# An antibody Fv against a Rhodobacterales thioredoxin-like domain

The site on this thioredoxin fold domain-containing protein from Rhodobacterales posed a mixed chemical problem. A binder had to cover exposed aromatic and aliphatic side chains while finding polar partners for neighboring glutamates and loop backbone. All structures and binding effects described here came from computation, not experiment.

Target sequence: MRILLKSLTFFTLALFLSSNFLNAADKFNLIYVEQQGCIYCEIWDEELSAIYPKTDEGNFAPLVRVDISEYEEKIEFVNPVVFTPTFILTKNLREIARIEGYIGDDLFWGMLEVVLKRETNFDEDLIKVNE

Starting Fv: VH: DVQLQESGPSLVKPSQTLSLTCSVTGDSKKVTGASWIRKFPGNRLEYMGYVLRSGKTNYNPSLKSRISITRDTSKNQYYLDLNSVTTEDTATYYCANPFFEYWGQGTLVTVSA VL: DIVLTQSPATLSVTPGNSVSLSCRASQSVNNFLHWYQQKSHESPRLLIKYATILESGIPSRFRGRGRGTRFRLSINSVETEDFGMYFCQQPANNTITFGGGTKLEIK

Here is the predicted structure of the unmutated complex.
Amino acid sequence: MRILLKSLTFFTLALFLSSNFLNAADKFNLIYVEQQGCIYCEIWDEELSAIYPKTDEGNFAPLVRVDISEYEEKIEFVNPVVFTPTFILTKNLREIARIEGYIGDDLFWGMLEVVLKRETNFDEDLIKVNE
Amino acid sequence: DVQLQESGPSLVKPSQTLSLTCSVTGDSKKVTGASWIRKFPGNRLEYMGYVLRSGKTNYNPSLKSRISITRDTSKNQYYLDLNSVTTEDTATYYCANPFFEYWGQGTLVTVSA
Amino acid sequence: DIVLTQSPATLSVTPGNSVSLSCRASQSVNNFLHWYQQKSHESPRLLIKYATILESGIPSRFRGRGRGTRFRLSINSVETEDFGMYFCQQPANNTITFGGGTKLEIK
């Protein structure tokens, strides 16, 4: 009875520490800064809004929508956002890269791939998962 | 490759409705909507409006009372209707994708009695 | 509406010389300004997107610069195929407008 209880307590503490270690992993987001009447925001929504969350990029950096007039107080931007759409890559709510504008899906994915490869471990995690 | 082509009448009488069709061929998946642009005598370009594959539209405010842009996704066709035309509507009409990367060849429409 | 004013209206040049075309916006459009070429009896062709990005297949003698309200299109060593109309265009906010154009013609 006492030995089993001590083993259970030790085992539960180890699981708790493992959960806390996993929760300390970096969290990435893509902040999509938009506004009403933004023509190229409407086009991005038409072409990519349903697709993005289903991609490896979207799973790695989930989309967060903000209106240009309503900044999230917890998000640290390097510079003010003055145009829409603007996509801000954040690491733990701090801006680490930005993509200003949307002029088609090929350029969007290409620019996103560049910033993910440069600023994060996205390619390393993707290779491990696919192998 | 994406190709856009305008079709419709080359002559329309005043007070009638101008109706044009934009047909998209080739890699039509790259075309998620259509914009209409016209060029007046004297080389001035005017954006008229767009429609997206979802049916969402945007119209130039100067035309909003007279314009309708629609589409048929099963035919890869986009349509311009401009009501109550006058001789001031004489222009070459173009369709393009929403980013203005791919343009049709243009069709001259003359409004004359 | 954002007004785009292009100057000069006409520019005469001998092939081999370089030119610079101006586009001025009535309000800031940041870098949301595109340049088009339209030759006689042809459709407009996209040259420069977002003020500075050369479209695929466009010769490197074309260069765009500017931000905010003042933009320029430069053509180094003009070739005979470059003559025609040049338009700037902005899609900022909820409107799309074109400039009045610059005609590039042989001297």

H: and L: mark heavy- and light-chain residues, numbered sequentially along each chain, and target residues have no prefix. At the start, the heavy chain faced the helix bearing E42, E46 and E47, with H:F99 reaching between Y40, I43 and the Y102–G104 loop. The light chain covered F83 and the stretch from E100 to I103. Each design was compared with the reference, the best design up to that point.

## The CDR3 loops and the hydrophobic patch

L:N93S was predicted to bind more weakly than the starting Fv and was dropped. This CDR-L3 asparagine had only grazed Q35, G37, C38 and I39, and the serine design had no reliable pose. Such light contacts did not explain the loss, though the amide may have helped shape the loop.

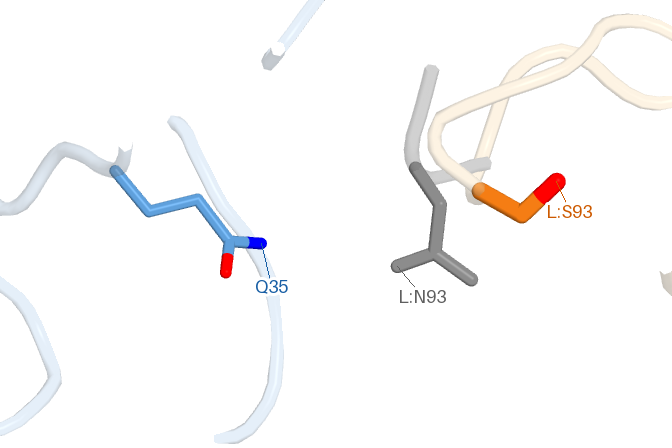
L:N93S near Q35, with the old side chain gray, the new one orange and target residues blue. Only one of the repeated predictions is pictured each time, with dashes for its possible hydrogen bonds; the description keeps to bonds found in a majority of the models.

H:F99V/L:F32S left computed binding about unchanged, so the reference stayed. In CDR-H3, valine kept Y40, I43 and I103 but lost the phenylalanine's reach to Y102 and G104. In CDR-L1, serine merely brushed F83 and T84, where the ring had rested against both and G101. A new contact between L:N30 and V82 may have partly compensated.

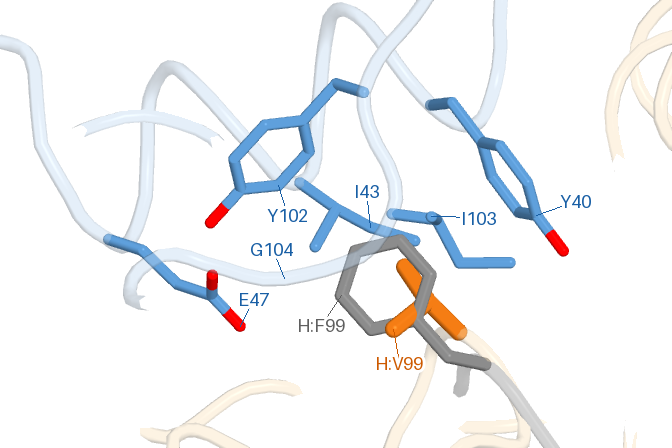
H:F99V with Y40, I43, E47, Y102, I103 and G104.

L:K49Y came out ahead in the prediction and became the reference. The framework lysine had lain against I103 alone, whereas tyrosine also reached L107, plausibly because a broad ring covered these aliphatic side chains well. Across the interface, H:Y47 met I39, H:Y50 hydrogen-bonded to the I39 backbone, and the H:P98 backbone bonded to Y40.

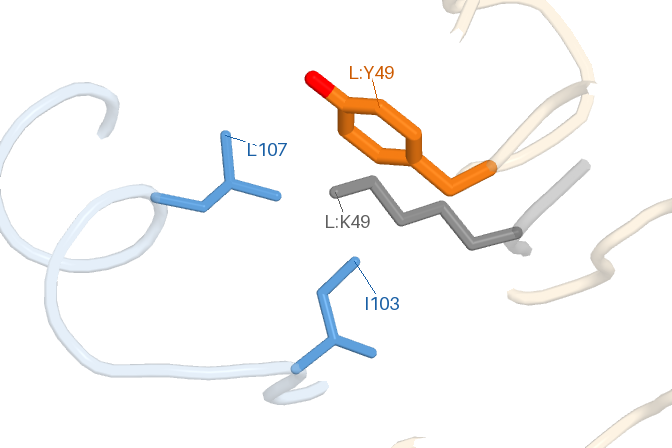
L:K49Y beside I103 and L107.

With H:F99G/L:N93P, computed binding fell sharply, and the pair was discarded. No dependable pose emerged. In the current reference, L:N93 lay against F83 and hydrogen-bonded to Q35 and the backbones of I39 and T84. Proline has neither a side-chain amide nor a backbone NH, and glycine removed all the side-chain packing of H:F99. Either replacement could have been responsible.

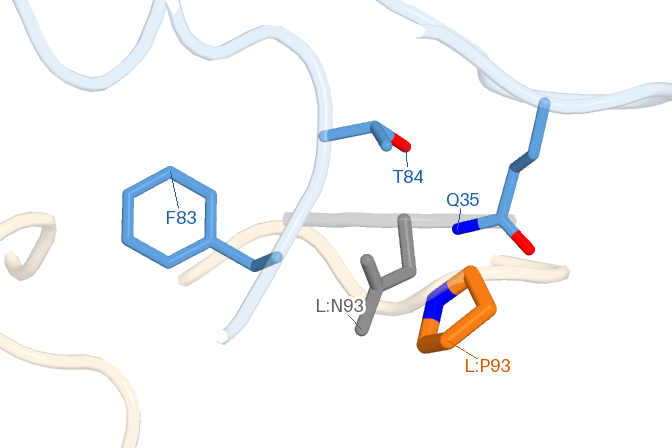
L:N93P laid onto the earlier design's pose, with Q35, F83 and T84.

H:F99H was predicted to bind more tightly and joined L:K49Y in the reference. Histidine kept the phenylalanine's contacts with Y40, I43 and Y102 through G104, and added hydrogen bonds to E47 and the I103 backbone. A polar ring apparently suited this spot, where hydrophobic surface bordered a carboxylate. Meanwhile, L:F32 traded Y40 and I103 for E100.

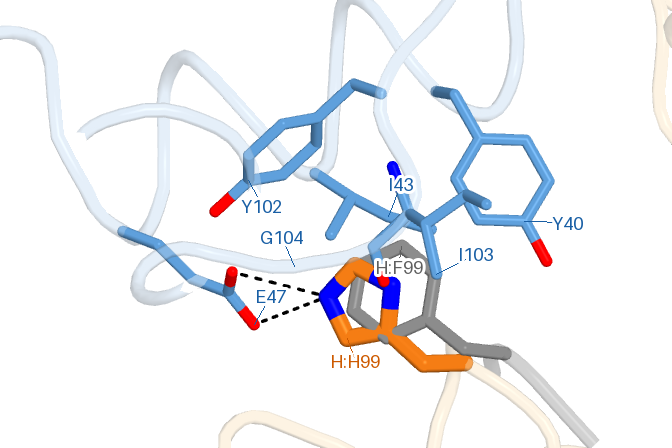
H:F99H among Y40, I43, E47, Y102, I103 and G104.

## The acidic helix

H:R53K made no appreciable difference to the score and was not kept. Both basic side chains at this CDR-H2 position had only marginal contact with E46, so the exchange preserved charge where little seemed at stake. L:F32 lost its contact with E100, without evident cost.

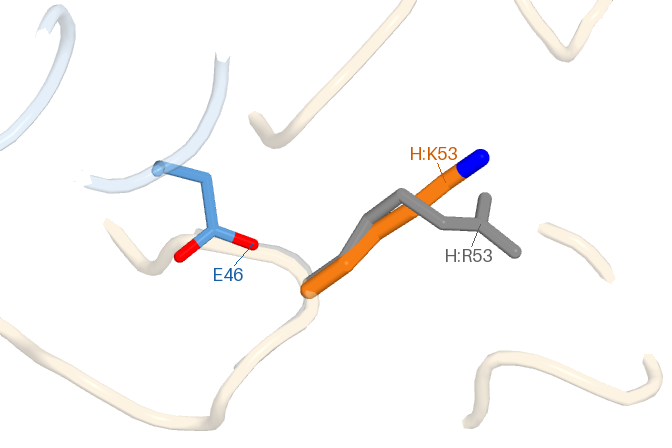
H:R53K next to E46.

H:T32S/H:N58R was inferior by the score, leaving the reference in place. In CDR-H1, serine preserved the threonine's hydrogen bond and packing with E47. In CDR-H2, arginine retained the asparagine's contact with I39, bonded to the G37 backbone and formed a salt bridge with E42. However, H:Y47 left I39, H:L52 left I43, the H:P98 bond to Y40 disappeared, and H:E101 approached the like-charged D106. These wider changes may have outweighed the new salt bridge.

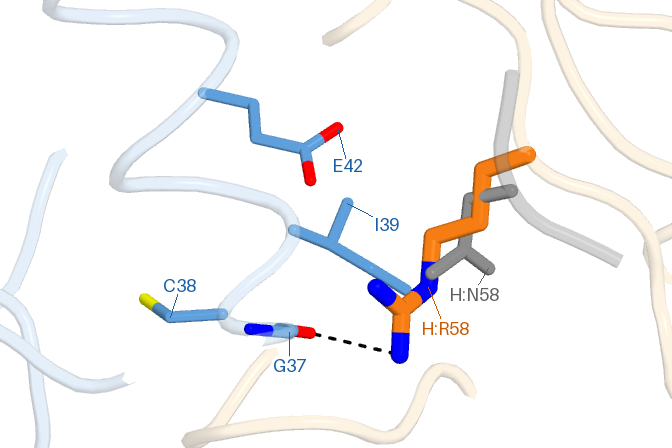
H:N58R with G37, C38, I39 and E42.

## Around I103 and Y40

Computed binding went up with H:A34V/L:Y49K, which became the reference, with H:H99 retained and the original lysine restored. Neither alanine nor valine at H:34 touched the target consistently, so any effect there was presumably indirect, perhaps through packing within the antibody. Lysine gave up L107, but L:I53 in CDR-L2 took over that contact. L:Y50 gained E100 and lost its bond to the Y102 backbone, while H:H99 stopped packing against E47 but kept the hydrogen bond. The contacts did not clearly account for the gain, and the two replacements were not separated.

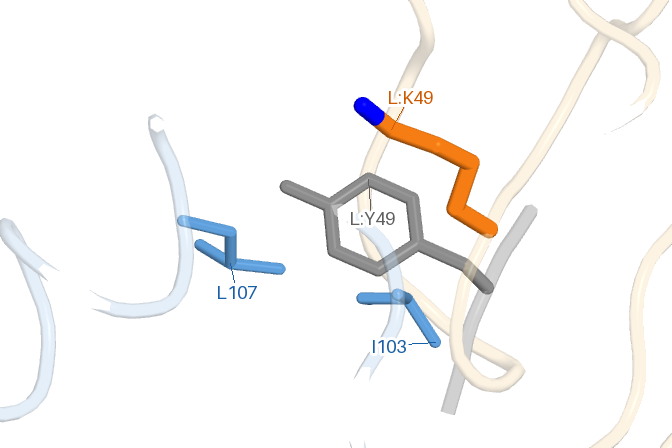
L:Y49K beside I103 and L107.

H:H99N/L:N30I was predicted to be severely damaging and was set aside. Asparagine held only I103, by packing and a backbone hydrogen bond, giving up Y40, I43, Y102, G104 and the bond to E47. In CDR-L1, isoleucine still lay against F83 but could not reproduce the hydrogen bond from L:N30 to E100. Two glutamates thus lost partners while hydrophobic coverage shrank, which probably outweighed the new contacts L:Y50 made with Y102, I103 and L107.

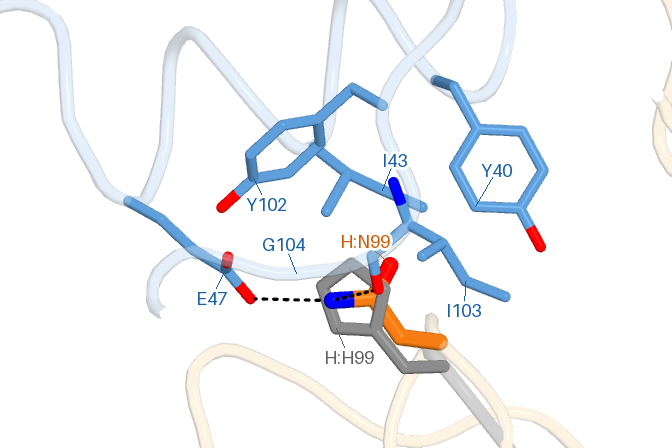
H:H99N with Y40, I43, E47, Y102, I103 and G104.

H:P98L came out behind in the prediction, so proline stayed. Leucine preserved both the backbone hydrogen bond to Y40 and the packing on I43. The losses were nearby, as H:H99 parted from Y40 and H:L52 from I43. The compact, rigid proline may have held CDR-H3 in a shape that let these neighbors fit.

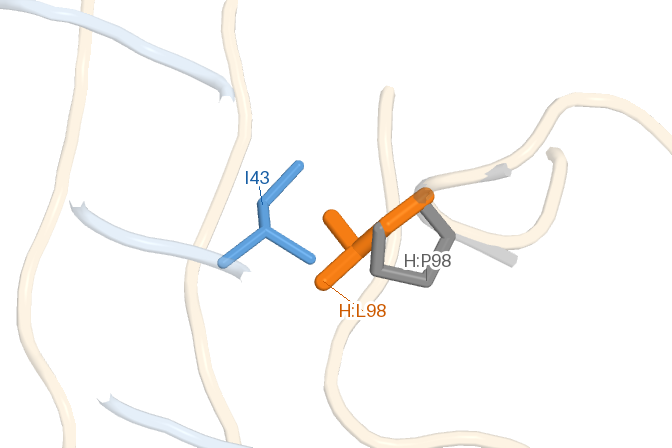
H:P98L against I43.

## The helix glutamates and the G37 loop

H:T32W/L:N94Q was predicted to bind far more weakly and was not carried forward. Threonine had hydrogen-bonded to E47, and the CDR-L3 asparagine had rested on G37. The new design could not be placed with confidence, so its contacts were unknown. Exchanging a small hydroxyl side chain for an indole could have crowded the helix, but the glutamine's share was not isolated.

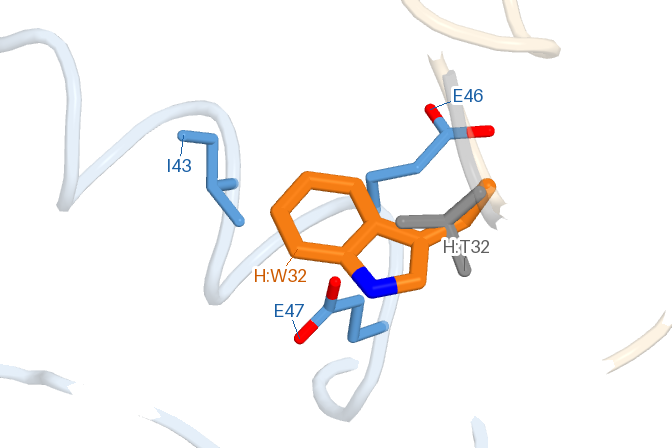
H:T32W laid onto the earlier design's pose, with I43, E46 and E47.

L:V29I/L:N94R was predicted to be tolerated, with no clear gain, and the reference stood. Like valine, isoleucine in CDR-L1 scarcely reached F83. Arginine kept the G37 contact and added a hydrogen bond to the Q36 backbone, suggesting that L:94 had room for a long polar side chain. L:Y50 exchanged its E100 contacts for a bond to the Y102 backbone.

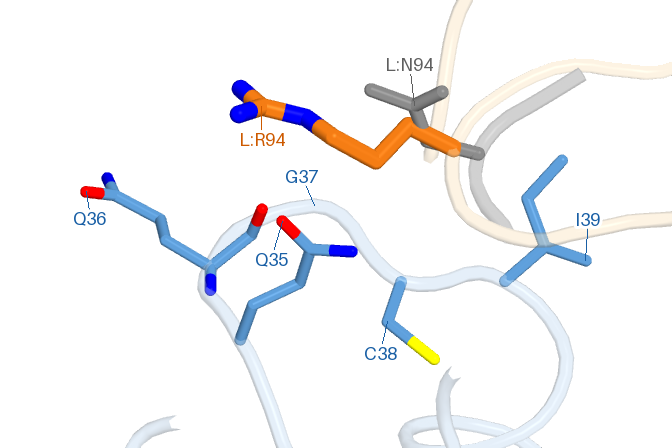
L:N94R along Q35, Q36, G37, C38 and I39.

H:R53K, made on the current reference, again came out about level in the prediction and was not adopted. Arginine had only skimmed E46, whereas the lysine hydrogen-bonded to it through its backbone. That bond did not use the charged tip, consistent with the two side chains being interchangeable here.

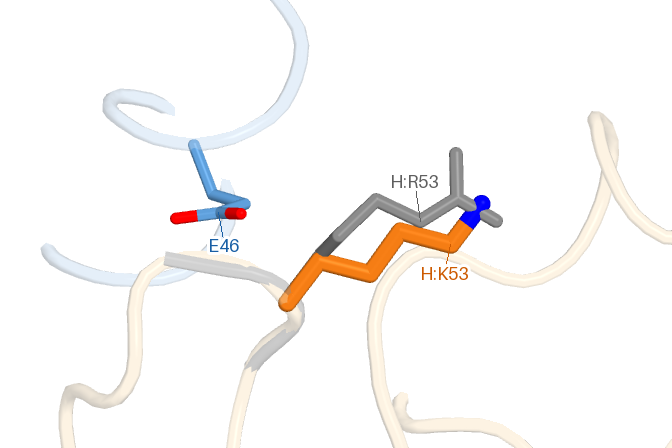
H:R53K alongside E46.

H:T32S/L:P91I was superior by the score and became the reference. Serine again maintained the threonine's contacts with E47, and isoleucine in CDR-L3 lay against Y40 as proline had. With the partners unchanged, the contacts offered no explanation. A closer fit to Y40 or a more relaxed loop was possible, but neither replacement was tested alone.

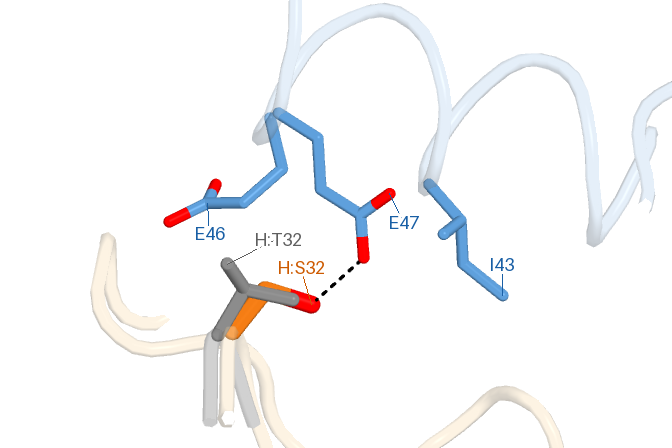
H:T32S with I43, E46 and E47.

## The whole interface

The best design overall carried H:T32S/H:A34V/H:F99H/L:P91I. It was predicted to bind far more tightly than the starting Fv, and its interface was modelled with confidence.

Final Fv: VH: DVQLQESGPSLVKPSQTLSLTCSVTGDSKKVSGVSWIRKFPGNRLEYMGYVLRSGKTNYNPSLKSRISITRDTSKNQYYLDLNSVTTEDTATYYCANPHFEYWGQGTLVTVSA VL: DIVLTQSPATLSVTPGNSVSLSCRASQSVNNFLHWYQQKSHESPRLLIKYATILESGIPSRFRGRGRGTRFRLSINSVETEDFGMYFCQQIANNTITFGGGTKLEIK

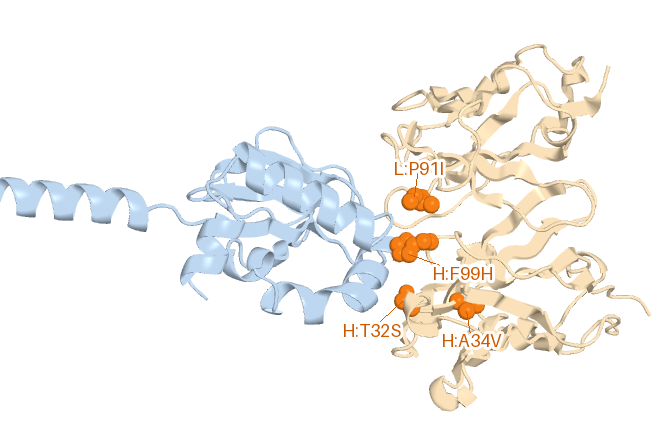
The final complex, with the target pale blue, the binder pale orange and side chains that differ from the start as orange spheres.

The predictions favored hydrophobic coverage bordered by polar partners. Histidine did best at H:99, covering Y40, I43, Y102 and I103 while bonding to E47, and proline was preferred to leucine beside it. In the best design, L:I91 covered Y40, L:I96 and H:Y50 covered I39, and L:F32 and L:A92 covered F83. L107 was reached by either L:Y49 or L:I53, so tyrosine at L:49 was helpful in one background but not essential.

The glutamates were served by a small hydroxyl side chain at H:32 for E47, H:S54 for E46, H:Y50 and H:K56 for E42, and L:N30 and L:R67 for E100. Asparagine was favored at L:93, while H:53 accepted lysine and the L:29/L:94 pair accepted isoleucine and arginine.

The predictions argued against serine at L:93 and leucine at H:98. They also cautioned against glycine or asparagine at H:99, proline at L:93, isoleucine at L:30, tryptophan at H:32, glutamine at L:94 and arginine at H:58, although these were seen only in pairs. An added salt bridge or hydrogen bond was not enough by itself to raise computed binding, and was best judged together with the packing around Y40 and I43.